The starting design was a nanobody modelled against glucose-inhibited division protein B from Thioalkalivibrio. It sat on a set of target strands and their adjoining loops, making most of its contacts through CDR2 and CDR3. All structures and outcomes here are computer predictions, with binding judged from a modelled interface and never measured.

Target sequence: MQLGEKIVLKGINAVWLGLAMTALLVACGGERVSPVTLEQLAASAPAFNGELVETEGVVNRFDDPEHYWLEDDAINRVAVKPGSAVRDHLGENLRVVGRFSYHPEEGRRIEIDAAATAALRASP

Starting nanobody: QVQLQESGGGLVQAGGSLRLSCAASGSSISIPDMGWYRQAPGKEREFVATIFRDGYINYADSVKGRFTISRDNAKNTVYLQMNSLKPEDTAVYYCAVIRQRRRGSVDYRYYWGQGTQVTVSS

Structure prediction before any mutation:
């Protein structure tokens, strides 16, 4: 039985398919969660403004003043808050669920839904 | 090597305005994290404002509402618009590029400009 076989169609497609499958298993207050990559958020931020999203990246921090973000290998970033939602995961690749917002003067941000994120990470 | 060229400093009366500029060159990253810091005589260098690659901006409490940081990403240039200047704002202002040494670490390297003098007379 070949369950969970990865489909590698140039790397990007595999990540996209994986996120889509994960999003179908996650519900947050009856609102649908859009599985997206950091690349998609960076390239098409206005299209996702105000949406509940699932994404992933390596947790990064700057100390003075405190600022957290997720980052991929191409240095696509999204700021994340509150810091308490990711503080224990510095340097780890973390999947999160949260409300995405974008403004040209304020950048890309996710307000992490702690309960939905915890539920996502408890899933097999 | 990252090189920073600051301009726009000078002497101004209290309540006046100045606009500082800092162009970064020699960076391998096209949208670096950048900031402004200042050092008054006999004091340690202190944070003024930062602007990050994801668009996050922060200010020191002492300048919030009076100073505005902005960036022209095409030129890798950061600006500091300083309004309602006070004698307490007198300092050498330094531009910085802030580089994370490794993704996921809190170990940072700062690249500093030579500084530009801002003097606010009462």

Residues are numbered sequentially along each chain, without an antibody numbering scheme. In CDR1, Asp33 formed a salt bridge with target Arg77. CDR2 lay against the target's Phe62, Pro65, His67, Ile75 and Arg77, while CDR3 covered target Asn60 to Phe62 and reached Glu71 and Asp73. Each trial was made from, and compared with, the best design so far, called the reference.

The first trial combined Asp33Phe, at that salt bridge, with Gly104Leu in CDR3, where the glycine backbone hydrogen-bonded to target Asn60. The pair was predicted to be very harmful, and the model could not place the binder reliably. Losing the charge pair was a plausible cause, although this trial could not separate the two mutations.

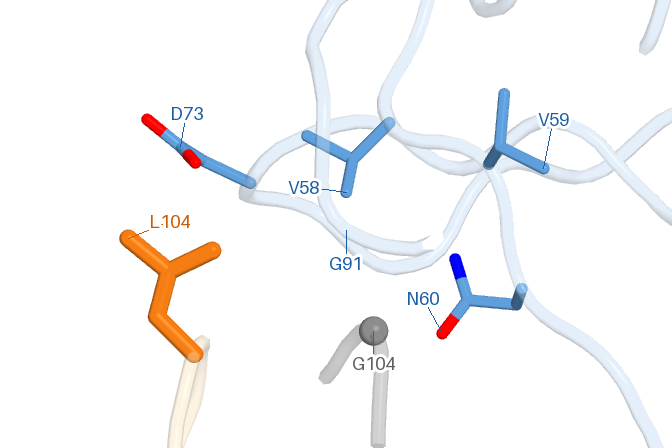
Gly104Leu overlaid on the reference pose near target Val58, Asn60 and Gly91, with the old side chain gray, the new one orange and target residues blue. These views use one predicted model apiece and draw its polar contacts as dashes; only those that persist from model to model count as bonds in the text.

Phe52Met and Asp54Tyr came next, both in CDR2. Phe52 had rested on target Phe62 and His67, while Asp54 hydrogen-bonded to His67, lay against Arg77 and paired backbones with Arg108. The modelled interface deteriorated sharply, leaving no dependable pose. A bulky tyrosine may have been a poor substitute for a small acid beside a histidine and an arginine.

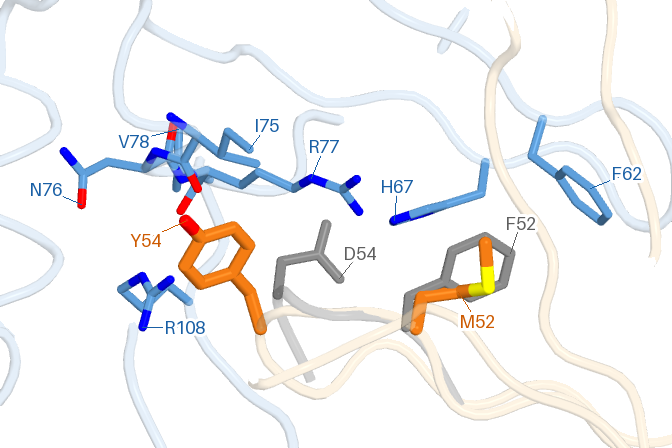
Phe52Met and Asp54Tyr overlaid on the reference pose, with target Phe62, His67, Arg77 and Arg108.

The third trial made Arg53Thr and Ile57Gln in CDR2. Arg53 had touched target Ile75 and Arg77 and hydrogen-bonded to the Ile75 backbone, whereas Ile57 only grazed target Glu105. The modelled interface improved, and this became the reference. Thr53 stayed against Arg77 and made a backbone hydrogen bond to target Arg108. Gln57 lay along Glu105 and hydrogen-bonded to the backbone of target Pro104. Removing a positive charge beside Arg77 and offering the loop a polar partner could both have contributed.

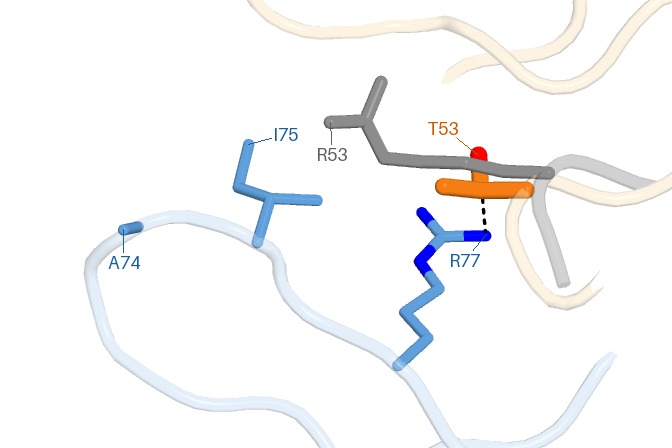
Arg53Thr beside target Ala74, Ile75 and Arg77.

Tyr108Val replaced a CDR3 ring that leaned on target Phe62 and hydrogen-bonded to the backbone of Arg61 and Phe62. It was predicted to be harmless, but was not kept. Valine retained only the Phe62 contact, suggesting that the hydrogen bonds added little.

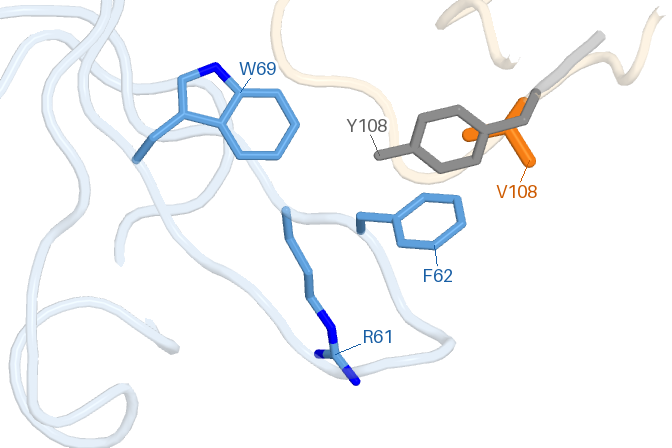
Tyr108Val with target Arg61, Phe62 and Trp69.

Phe52Leu and Tyr56Phe altered two CDR2 aromatics. In the reference, Phe52 touched target Phe62, His67 and Trp69, and Tyr56 touched His67. Together the mutations were predicted to be helpful, and both were carried forward. Leu52 kept Phe62 and His67, while Phe56 met target Pro65 as well as His67. The pair may have fitted this largely nonpolar patch more closely, though neither could be credited alone.

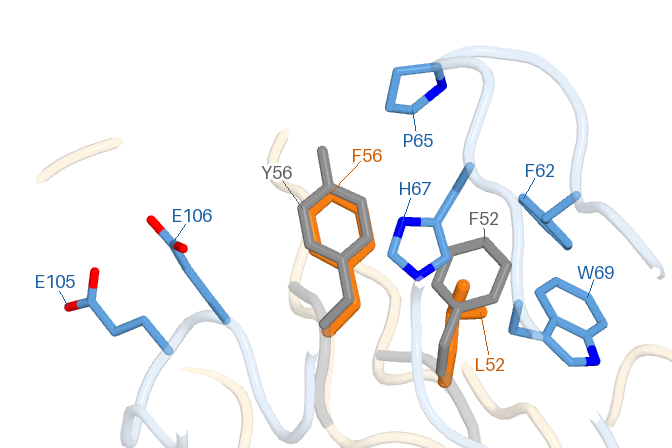
Phe52Leu and Tyr56Phe among target Phe62, Pro65, His67 and Trp69.

The sixth trial joined Asp33Ala, at the bridge to target Arg77, with Arg103Lys in CDR3. Arg103 had lain over target Val58 and Asn60 and formed a salt bridge with Glu71. The prediction was for severe harm, with no reliable placement of the binder. Lysine preserved its position's charge and alanine did not, which made position 33 the likelier culprit.

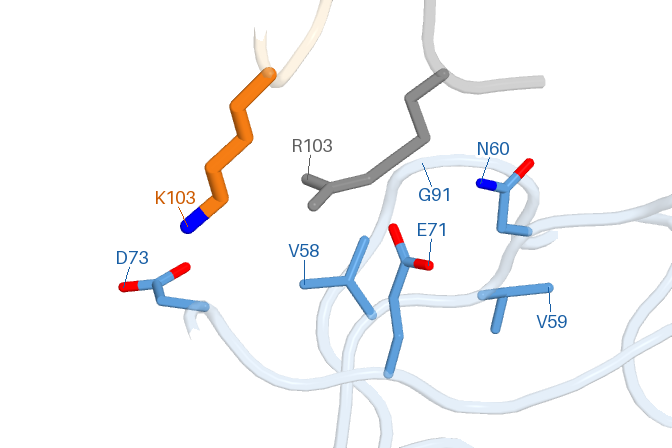
Arg103Lys overlaid on the reference pose near target Val58, Asn60, Glu71 and Asp73.

Pro32Leu changed a CDR1 residue with no consistent target contact. The modelled interface improved, giving a new reference. Leu32 made no lasting contact either, but its neighbour Ile31 now reached target Ile75, and framework Arg71 moved close to the like-charged target Arg108. Proline restricts the backbone, so removing it may have let CDR1 settle differently.

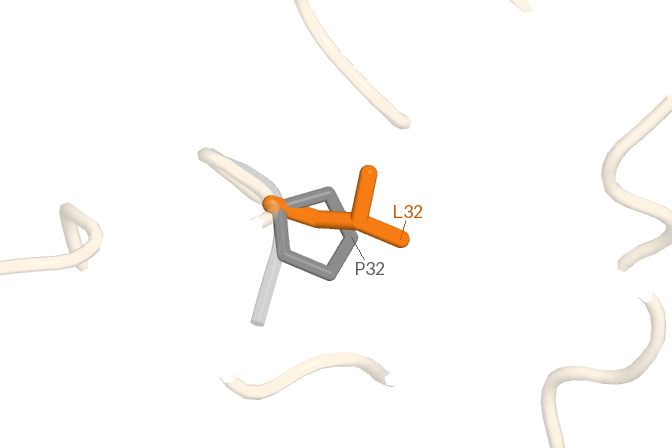
Pro32Leu, with no target residue near enough to be drawn.

Phe56Tyr and Gly104Gln were then tried together. Phe56 had rested on target Pro65 and His67, and Gly104 made its backbone hydrogen bond to target Asn60. The modelled interface was essentially unchanged, and the reference stood. Tyr56 kept both contacts. Gln104 lay against target Asn60, Leu90 and Gly91 without the hydrogen bond, while the binder's Arg103 left target Val58 and Asn60. Gains and losses may have cancelled.

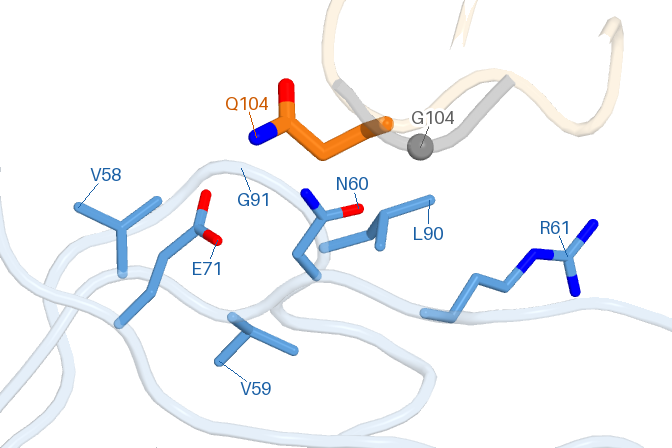
Gly104Gln near target Asn60, Leu90 and Gly91.

The ninth trial paired Thr53Ser, at the contact with target Arg77 and Arg108, with Gly104Leu beside target Asn60. The pair was predicted to be harmless and was not retained. Ser53 hydrogen-bonded to Arg77 and kept the backbone bond to Arg108. Leu104 touched target Asn60 and Gly91, while the binder's Arg103 lost its salt bridge to target Glu71. Leucine was thus tolerated in this setting, pointing to Asp33Phe as the main problem in the first trial.

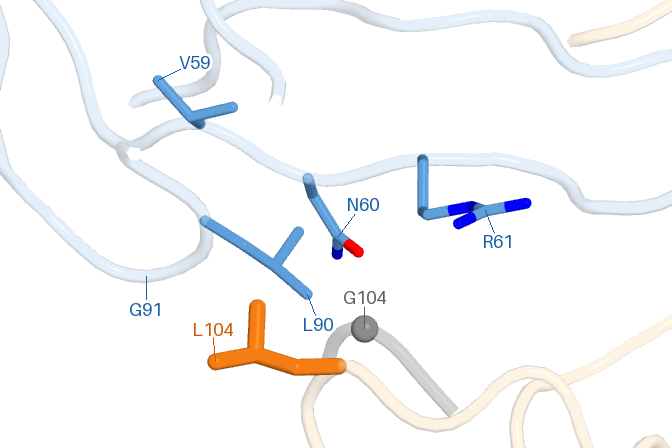
Gly104Leu near target Asn60, Leu90 and Gly91.

Leu52Phe and Asn58Ser followed, in CDR2. Leu52 had touched target Phe62 and His67, and Asn58 target Pro65. The modelled interface held level, so the reference remained. Phe52 added Pro65 to its contacts as the binder's Phe56 lost it, and Ser58 still reached Pro65. The patch apparently could be covered in more than one way.

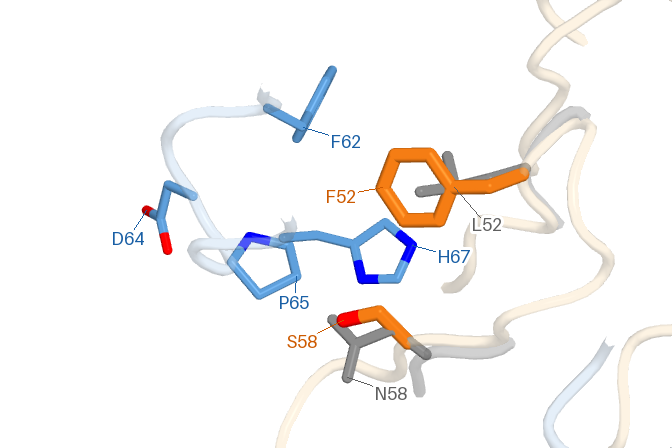
Leu52Phe and Asn58Ser with target Phe62, Pro65 and His67.

Asp33Phe was next made alone, removing the salt bridge to target Arg77. It was predicted to be strongly harmful. The new ring met target Phe62, while the binder's Leu52 lost Phe62 and His67, and its Ile31 lost target Ile75. Fresh contacts elsewhere did not compensate. With both phenylalanine and alanine variants faring badly, the acid's pairing with Arg77 was probably what mattered, although the ring may also have crowded Leu52.

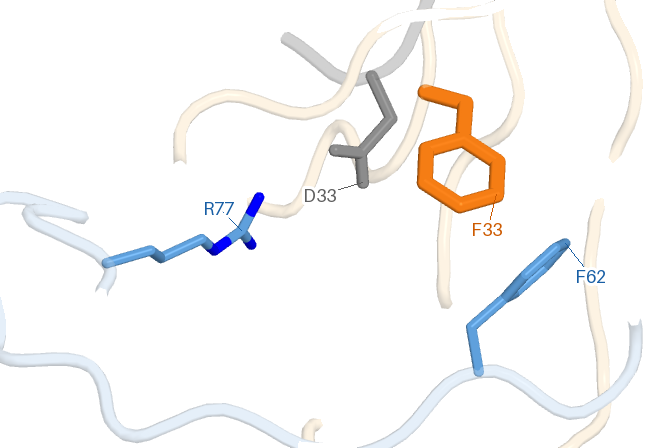
Asp33Phe with target Phe62 and Arg77.

Leu52Met changed the side chain lying on target Phe62 and His67. It was predicted to be harmless and was left out. Methionine kept Phe62 and exchanged His67 for target Trp69, so this position seemed to accept several hydrophobic shapes. That shifted suspicion for the second trial onto Asp54Tyr.

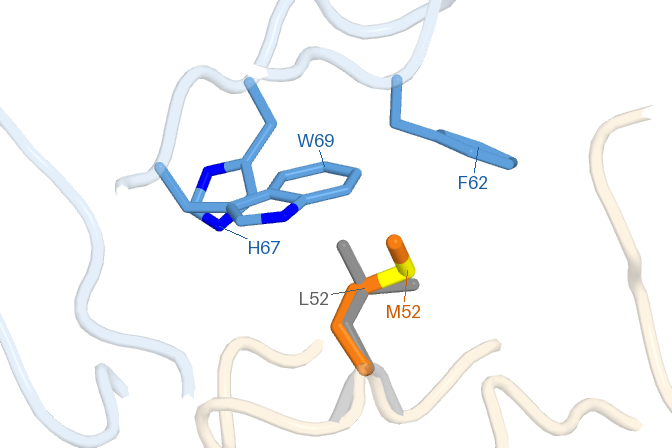
Leu52Met with target Phe62, His67 and Trp69.

Gly55Thr added a side chain in CDR2 where glycine had only brushed the target loop and strand from Pro104 to Gly107. The modelled interface deteriorated greatly and the binder shifted. Thr55 just grazed Gly107, and the binder's Ile31, Leu52 and Thr53 lost target Ile75, Phe62 and Arg77, respectively. A branched residue may have been unable to take the glycine's backbone shape.

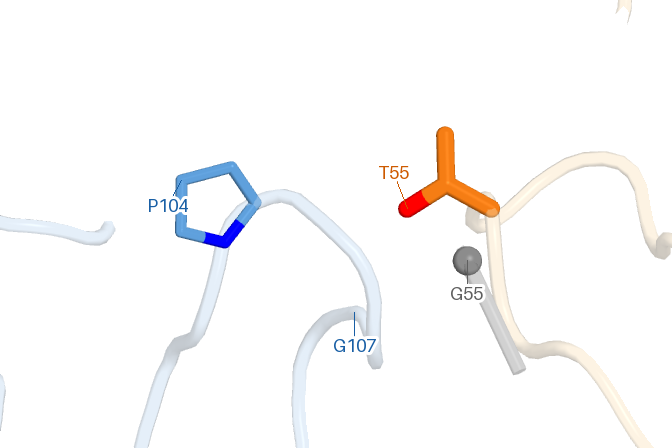
Gly55Thr near target Pro104 and Gly107.

Gly55Asn put an amide at the same lightly touching position. This was predicted to be harmful, though less so than threonine. Asn55 made only glancing contacts, and the binder's Gln57 lost its backbone pairing with target Glu105. Asparagine adopts glycine-like backbone angles more readily than most residues, which might explain the smaller penalty.

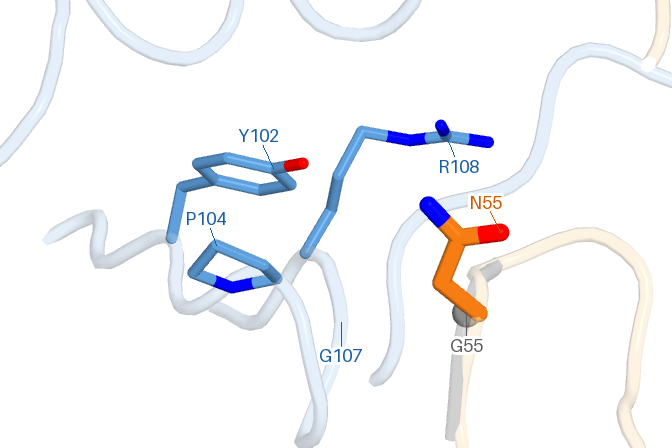
Gly55Asn near target Tyr102, Pro104, Gly107 and Arg108.

Gly55Lys placed a long, charged side chain at that site near target Gly107. Predicted binding deteriorated drastically, and no trustworthy pose emerged. Three chemically different replacements had all done harm, suggesting a need for glycine's flexibility or small size.

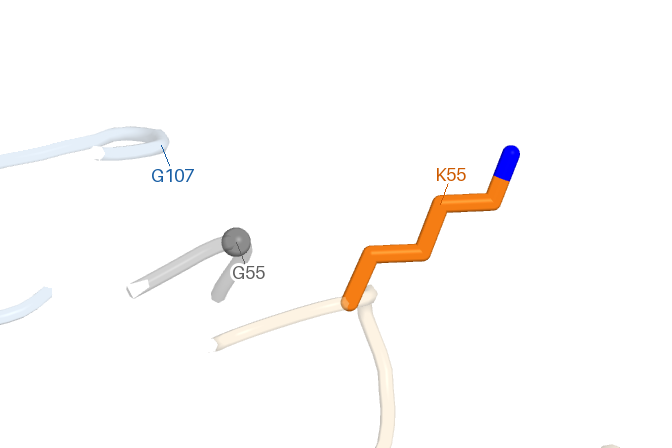
Gly55Lys overlaid on the reference pose beside target Gly107.

Gln57Arg replaced a CDR2 residue that hydrogen-bonded to the backbone of target Pro104 and Glu105 and lay along Glu105. The modelled interface neither improved nor deteriorated appreciably, and glutamine stayed. Arg57 formed a salt bridge with Glu105 and a hydrogen bond to its backbone, but lost the bond to Pro104. One polar interaction probably just replaced another.

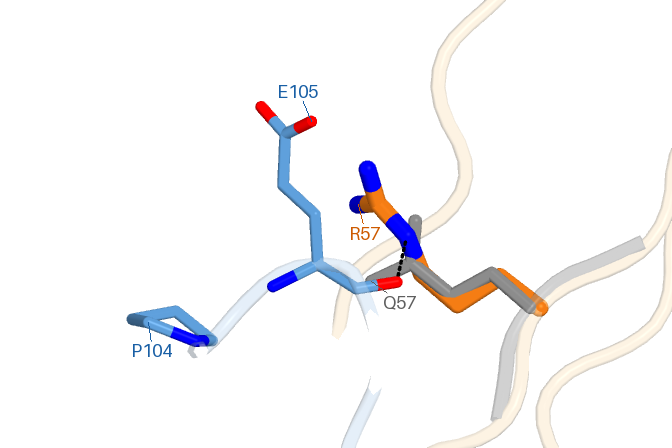
Gln57Arg with target Pro104 and Glu105.

Gly104Ala added a methyl group at the backbone contact with target Asn60. It was predicted to be harmless and was not adopted. Alanine preserved the hydrogen bond and touched target Leu90. This site appeared to have room for a side chain but to gain little from one.

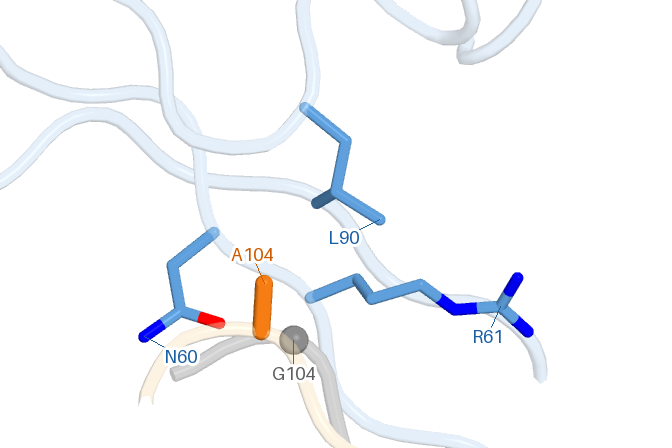
Gly104Ala with target Asn60, Arg61 and Leu90.

The best design overall was therefore the reference from the seventh trial, carrying Pro32Leu, Phe52Leu, Arg53Thr, Tyr56Phe and Ile57Gln. Its interface was modelled with confidence, and its predicted binding was far better than that of the starting design.

Final nanobody: QVQLQESGGGLVQAGGSLRLSCAASGSSISILDMGWYRQAPGKEREFVATILTDGFQNYADSVKGRFTISRDNAKNTVYLQMNSLKPEDTAVYYCAVIRQRRRGSVDYRYYWGQGTQVTVSS

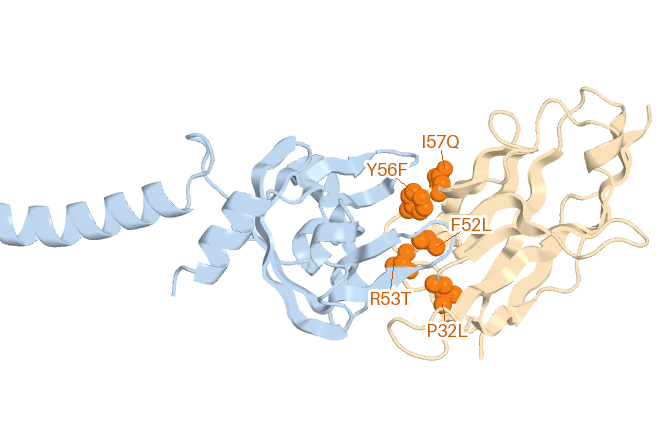
The final complex, with the target pale blue, the binder pale orange and the side chains that differ from the start as orange spheres.

Against this target, the predictions favored an aspartate at binder position 33 to pair with target Arg77, and a glycine at 55 beside the target's Pro104 to Gly107 stretch. They also supported keeping Asp54 against target His67, Arg77 and Arg108, though it was never changed alone. The target patch of Phe62, Pro65 and His67 suited a hydrophobic residue at binder position 52 and an aromatic ring at 56. Favored designs had a small hydroxyl side chain at 53, a long polar one at 57 facing target Glu105, and leucine instead of proline at 32. CDR3 covered target Asn60 to Asp63 and tolerated the replacements at its positions 104 and 108, provided Asp33 was intact. The predictions weighed most clearly against removing the acid at 33 or adding a side chain at 55, and less certainly against a bulky ring at 54.